# A nanobody against the strands and loops of a dirigent protein

This site posed the problem of covering exposed hydrocarbon without stranding the polar groups around it. The target, a dirigent protein from metagenomes (possibly a single domain), presented strands bearing phenylalanine, valine and isoleucine, bordered by loops that mixed nonpolar and charged residues. All structures and binding effects described here were computed, and none was measured.

Target sequence: MYLDNDLLLSDEQDIGAGGGTAVSTNTIDLTAARKIWHGRSIFLVFIIDETFLTSTSINFQVVTDTVEGLGSPTIQLETGAITIGSLTAGRIPIVLPLGSAIGTTERYMGARYVEAGSSSTAGKITAFVALDYTSNMVS

Starting nanobody sequence: QVQLQESGGGLVQAGGSLRLSCVASGRTSSLNLVVWFRQAPGKERKFVAAIDPLLELYAESVKGRFTISRDNAKNTVHLQMNSLKPEDTAVYYCHSIELRLQLYYWGKGTQVTVSS

Modelled complex:
Amino acid sequence: MYLDNDLLLSDEQDIGAGGGTAVSTNTIDLTAARKIWHGRSIFLVFIIDETFLTSTSINFQVVTDTVEGLGSPTIQLETGAITIGSLTAGRIPIVLPLGSAIGTTERYMGARYVEAGSSSTAGKITAFVALDYTSNMVS
Amino acid sequence: QVQLQESGGGLVQAGGSLRLSCVASGRTSSLNLVVWFRQAPGKERKFVAAIDPLLELYAESVKGRFTISRDNAKNTVHLQMNSLKPEDTAVYYCHSIELRLQLYYWGKGTQVTVSS
């Protein structure tokens, strides 16, 4: 079964217009997603759509919250600061495994992008959940 | 190691169609997450579409015109591009990610040119 918009957190989201910290424009409702994801390895993928400028680094986080707006989210997983010089359009995507985030009781999951230094003047991110292929041992 | 080869690019008039293919060969038995990117002249490389076992994702600029699909038996991913516009002119790259092993593979790209 294919779930289009349920897996997309950021769609060319302009982080460079934000003021230091931004949450993904979309969230994933874990009450629905867990029913589909069970038994699979789940990953969050971040694609750099526009090279980041001006800030020093970005920390890419997987966050959860009881409210959809991600107002006071809990950090489930994070990259730590990735130097801005590494955040170029067309670089290899940044991949985080979601195991611990799946274990939360909070309903909504999203991404959060935390800048260090001056605020970015450019930078866009596409972020989505991907499933790993595993050899099925149903046998 | 895994090698990726894109094919299917070329010159086409606006409104036409092309079908790109990305074929994997080497030791890996299957493609996992495949992402198509494109790079227009003078622009940065941009996301186009992605596919994994449960996901078909499209950039807004190509939704409804492009369709990504997978043939696991041939380790091949296709990008069907319909209703092509001059703005679709770019080098198209496939990128394969083995998520569990964190292995990353790129193709060399295939040129798509859409004339008015």

Residues are numbered sequentially along each chain, not by an antibody scheme. In the starting model, the binder's CDR1 and CDR2 lay along the target's Phe128 to Tyr133 stretch, CDR3 covered target Phe43, Ile92, Pro93 and Val95, and the framework rested on target Ile47. Each trial made one substitution in the template, meaning the best design up to that point, and was compared with it.

## CDR1 and CDR2 along the Phe128 to Tyr133 stretch

Trial 1 changed serine 30 to glutamate in CDR1 and was predicted to be harmless, though no improvement. The serine had only grazed target Tyr133, whereas the longer glutamate lay against it. Meanwhile, binder Asn32 stopped packing on target Asp132, so the gain and loss may have cancelled. The template kept its serine.

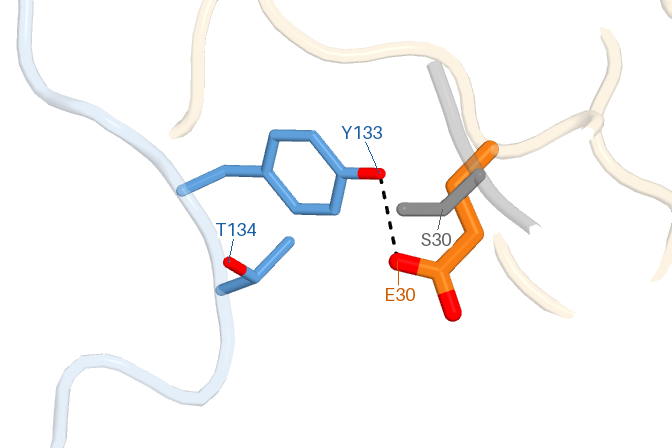
Serine 30 to glutamate near target Tyr133 and Thr134, with the old side chain in gray, the new one in orange and target residues in blue. Dashes in these pictures mark polar contacts in a single prediction; only those that persist from model to model count as bonds in the text.

In trial 2, proline 53 to isoleucine in CDR2 outperformed the template in silico. Proline had made only glancing contact with target Arg40 and Leu131, while isoleucine settled against Leu131 and Tyr133. A branched hydrocarbon projects farther than the proline ring and probably covered these nonpolar side chains better. This design became the template.

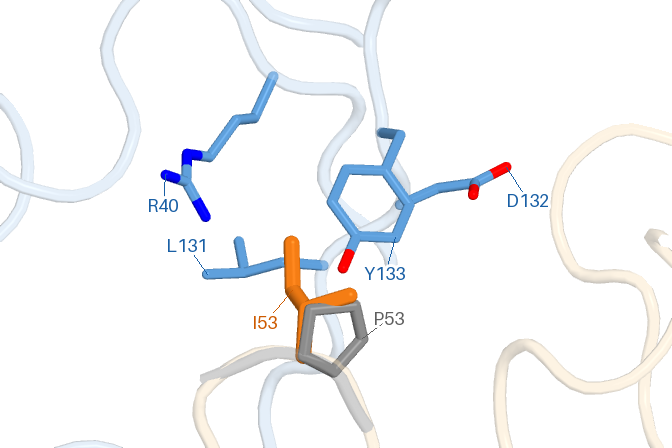
Proline 53 to isoleucine, with target Arg40, Leu131, Asp132 and Tyr133.

Leucine 55 to arginine, also in CDR2, was computed to be favorable in trial 3 and was carried forward. The leucine had rested on target Leu7 and Phe128, and arginine exchanged that packing for a hydrogen bond to the backbone of target Val129. Binder Ile53 also gained contact with target Asp132, and binder Arg100 with target Ser135. A long side chain with a polar tip may have suited this border between hydrocarbon and exposed backbone.

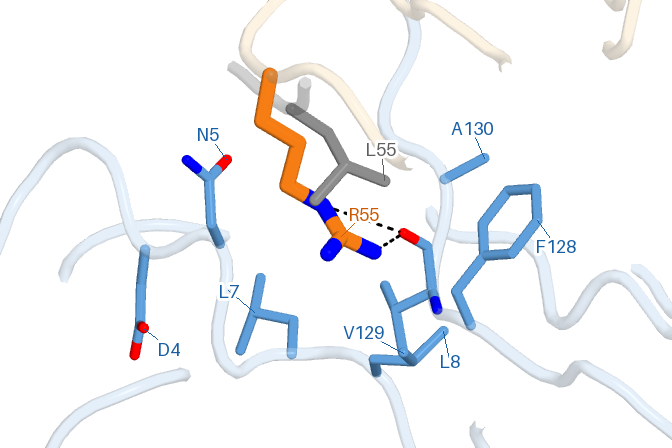
Leucine 55 to arginine, with target Leu7, Phe128, Val129 and nearby residues.

Trial 4, leucine 33 to isoleucine in CDR1, was predicted to be very harmful and was dropped. Leucine had packed on target Phe128, but its isomer touched Ala130 instead, and binder Arg100 lost its contact with target Ser135. The two side chains are similarly hydrophobic, so shape was the likely cause: isoleucine branches closer to the backbone and apparently could not cover the same ring.

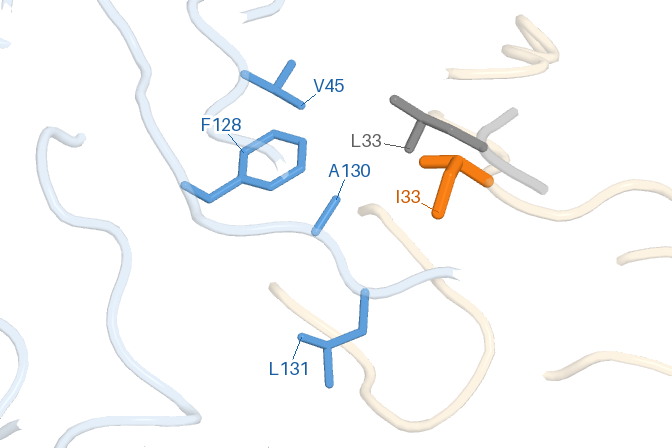
Leucine 33 to isoleucine, with target Val45, Phe128, Ala130 and Leu131.

With alanine 50 to tyrosine in CDR2, the design in trial 5 was expected to be a much weaker binder. The alanine had just brushed target Phe128. The tyrosine variant could not be placed on the target with confidence, so its contacts were unknown. A large ring may simply have had no room there, and the alanine stayed.

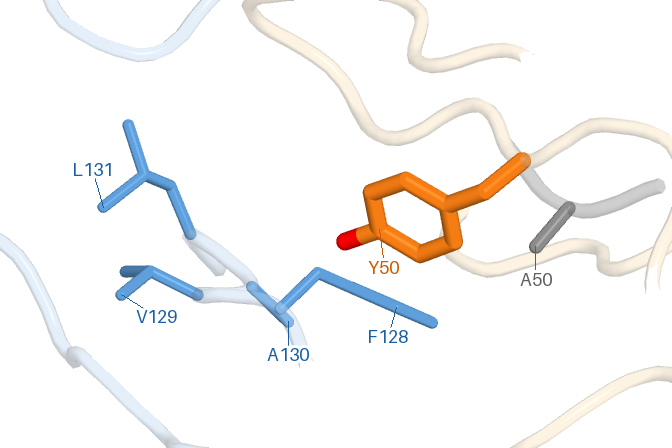
Alanine 50 to tyrosine, with target Phe128, Val129, Ala130 and Leu131.

Trial 6 took leucine 57 to tyrosine in CDR2, which was predicted to be helpful and entered the template. Tyrosine retained the leucine's packing on target Leu8 and Phe128 and added a hydrogen bond to the backbone of target Val129. Binder Arg55 gave up its own bond to that residue, while binder Asp52 gained packing on target Leu131. Since the bond to Val129 merely changed hands, the broader aromatic surface may have supplied the benefit.

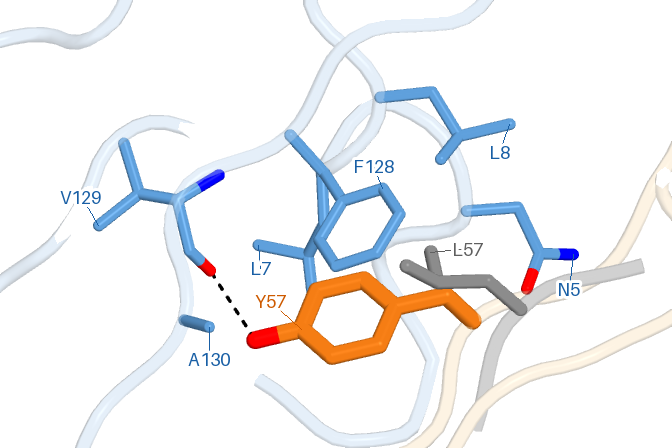
Leucine 57 to tyrosine, with target Leu7, Leu8, Phe128 and Val129.

## The Phe43 patch and the CDR2 rim

In trial 7, leucine 99 to arginine in CDR3 underperformed badly in silico and was discarded. Leucine had spanned target Phe43 and Val95, but arginine kept only Phe43. Binder Leu33 shifted from target Phe128 to Phe43, binder Tyr57 left target Leu8, and binder Arg100 lost a salt bridge with target Asp132. Putting a charge on this nonpolar patch probably carried a desolvation cost and unsettled the neighboring loops.

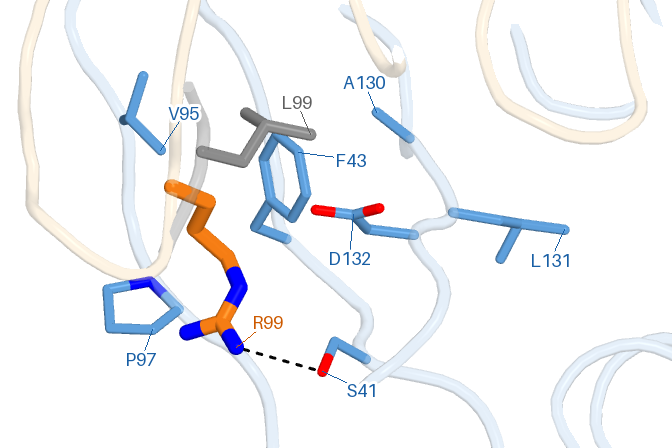
Leucine 99 to arginine, with target Phe43, Val95, Pro97 and Asp132.

Isoleucine 53 to valine in CDR2 performed about as well as the template in silico in trial 8. Both side chains lay against target Leu131, Asp132 and Tyr133. Together with the earlier result for proline, this suggested that a branched aliphatic residue was enough and that the extra carbon added little. Isoleucine was retained.

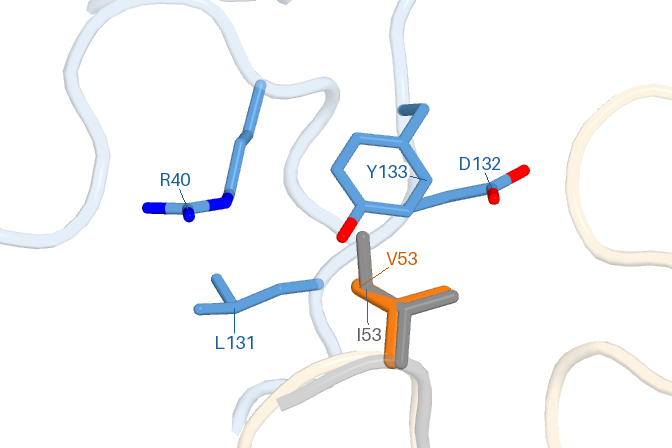
Isoleucine 53 to valine, with target Arg40, Leu131, Asp132 and Tyr133.

Trial 9 changed leucine 54 to arginine in CDR2 and was computed to be unfavorable. Arginine preserved the leucine's contact with target Leu131 and added a hydrogen bond to the backbone of target Ile36, but it also came close to target Arg40. Repulsion between the positive charges plausibly outweighed the new bond, and the template kept leucine.

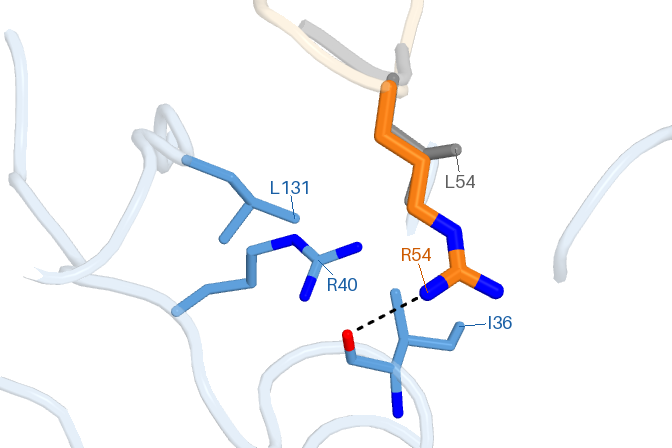
Leucine 54 to arginine, with target Ile36, Arg40 and Leu131.

For tyrosine 57 to tryptophan in CDR2, trial 10 predicted neither help nor harm, and tyrosine remained. Tryptophan still covered target Leu8 and Phe128 but made no hydrogen bond to Val129. Elsewhere, binder Leu33 reached target Val45, and the framework traded contacts at target Ile47, Asp49 and Thr51 for new ones at Gly90. The tie was consistent with an aromatic ring mattering more than the hydroxyl, although the other shifts blurred the comparison.

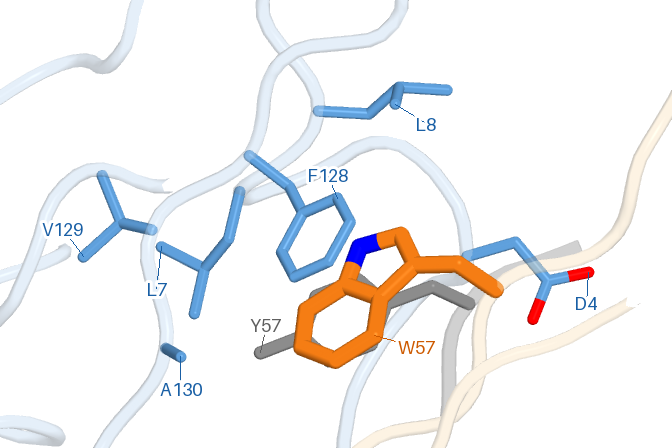
Tyrosine 57 to tryptophan, with target Leu7, Leu8, Phe128 and Val129.

Trial 11, arginine 55 to glycine in CDR2, gave a design expected to be a far weaker binder, and it was not kept. In this template the arginine lay against target Leu7, whereas glycine made no lasting contact. Binder Leu54 took over at Leu7, and binder Leu33 and Leu99 gained packing, but binder Phe47 lost a backbone hydrogen bond to target Asp49 and binder Ile53 left target Asp132. Removing the side chain may have both uncovered the target and loosened the loop.

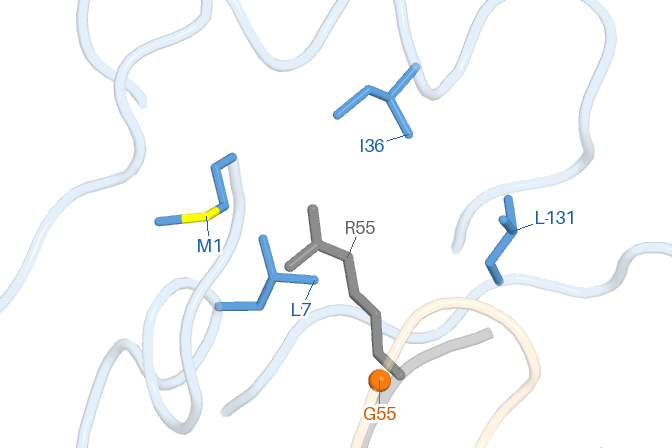
Arginine 55 to glycine, with target Met1, Leu7, Ile36 and Leu131.

## CDR3 over Ile92 and Pro93

In trial 12, tyrosine 104 to tryptophan was predicted to be harmful, so the template was unchanged. Either ring packed on target Ile92, and the larger one found no additional partner. The contacts alone did not explain the decline.

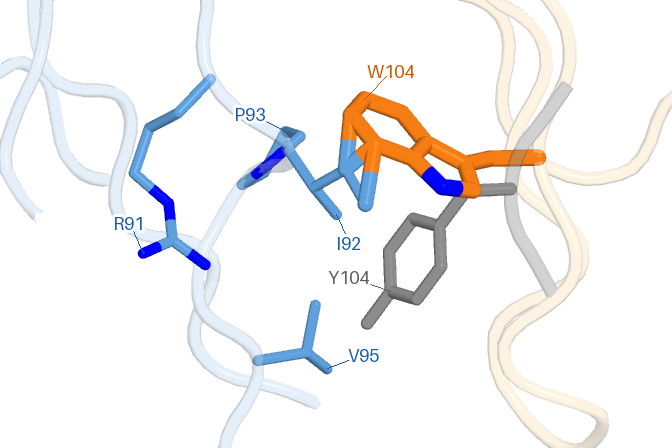
Tyrosine 104 to tryptophan, with target Arg91, Ile92, Pro93 and Val95.

Tyrosine 104 to histidine outperformed the template in silico in trial 13 and was adopted. Histidine held on to target Ile92 and also touched Pro93. Predicted binding at this position improved as the ring shrank from tryptophan through tyrosine to histidine, suggesting that a compact ring nestled more closely against the target loop.

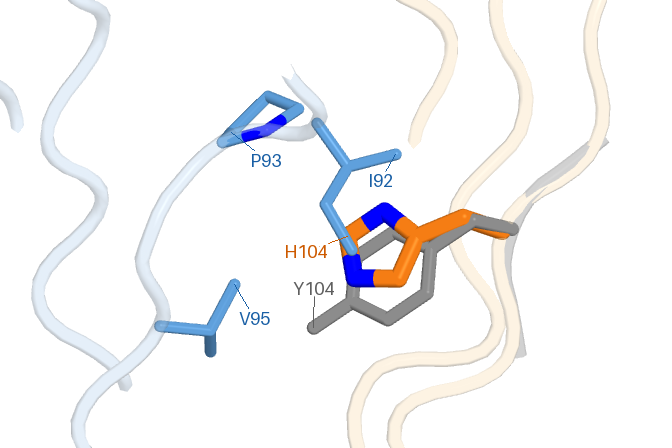
Tyrosine 104 to histidine, with target Ile92, Pro93 and Val95.

Trial 14 changed isoleucine 97 to tryptophan and was computed to be strongly unfavorable. Isoleucine had rested on target Pro93, and tryptophan spread over Ile92, Pro93 and Val95. Binder Leu33 gained contact with target Ala130, but binder His104 lost Pro93. The bulky ring probably crowded its CDR3 neighbors, so touching more of the target did not mean fitting it better. Isoleucine stayed.

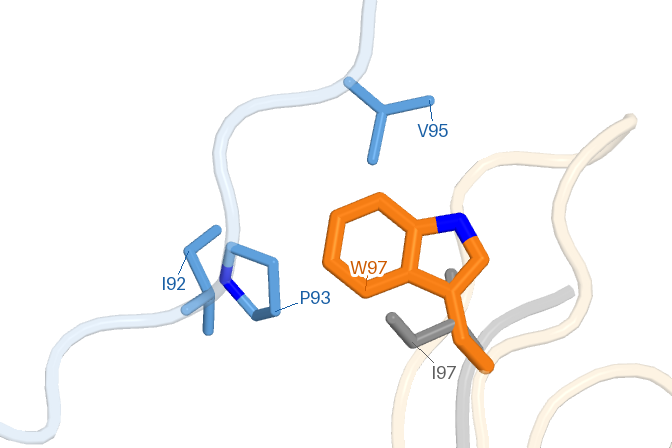
Isoleucine 97 to tryptophan, with target Ile92, Pro93 and Val95.

## The polar margins

Arginine 100 to leucine in CDR3 was predicted to be harmless in trial 15, but offered no gain and was not adopted. Both residues packed on target Phe43 and Ser135, and binder Arg55 lost a contact with target Asn5. The hydrocarbon portion of the arginine seemed to do the work here, with its charge dispensable.

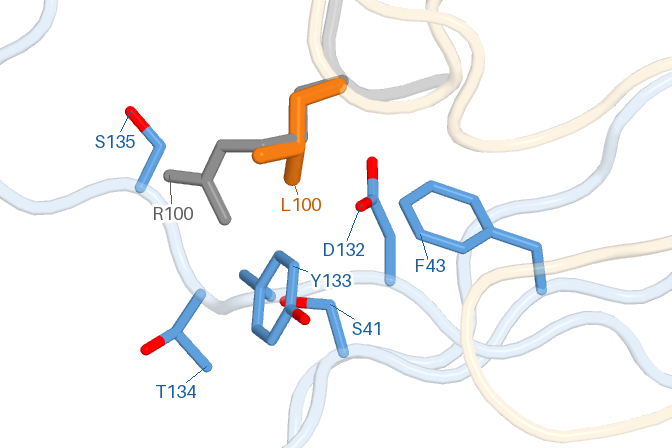
Arginine 100 to leucine, with target Phe43, Asp132 and Ser135.

In trial 16, alanine 59 to asparagine in CDR2 left the design level with the template in silico. Alanine had scarcely reached target Leu8 and Asp11, while asparagine hydrogen-bonded to Asp11 and Glu12, and binder Ile53 picked up target Arg40. Bonds to loop carboxylates may only have replaced those already made with water. The alanine was kept.

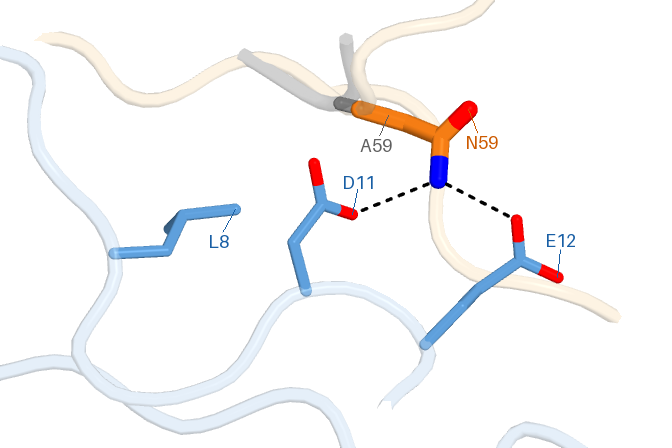
Alanine 59 to asparagine, with target Leu8, Asp11 and Glu12.

## The assembled interface

The best design overall came from trial 13 and combined proline 53 to isoleucine, leucine 55 to arginine, leucine 57 to tyrosine and tyrosine 104 to histidine. It was expected to be a much stronger binder than the starting nanobody, and its interface was predicted with confidence.

Final nanobody sequence: QVQLQESGGGLVQAGGSLRLSCVASGRTSSLNLVVWFRQAPGKERKFVAAIDILREYYAESVKGRFTISRDNAKNTVHLQMNSLKPEDTAVYYCHSIELRLQLHYWGKGTQVTVSS

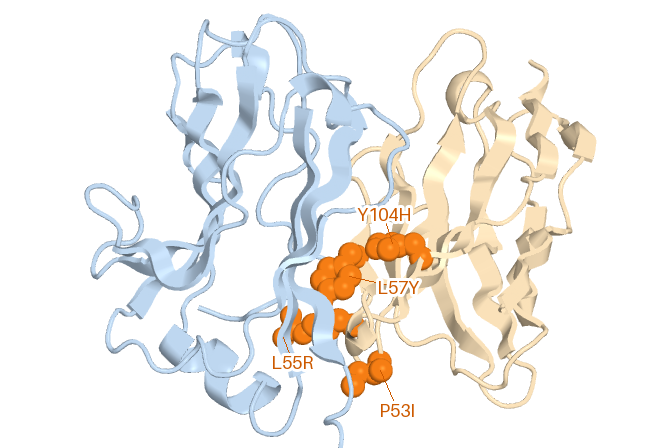
The final complex, with the target in pale blue, the binder in pale orange and the side chains that differ from the start as orange spheres.

## What the target wants

The predictions favored closely fitted nonpolar contacts at the center: binder Leu33 and a small Ala50 against target Phe128, Leu99 across target Phe43 and Val95, and Ile97 with a compact ring at 104 on the target's Ile92 and Pro93 loop. In CDR2 they favored a branched aliphatic residue at 53, leucine over arginine at 54, the long arginine at 55, and an aromatic ring at 57 over target Leu8 and Phe128. Binder Phe37 and Phe47 covered target Ile47, and binder Asp52 bonded to the backbone of target Leu131, though these positions were never varied.

The predictions argued against large rings at binder positions 50, 97 and 104, isoleucine at 33, glycine at 55, and positive charge at 99 or at 54 beside target Arg40. Positions 30, 59 and 100 tolerated the substitutions tried, but extra contacts at the margins brought no computed advantage.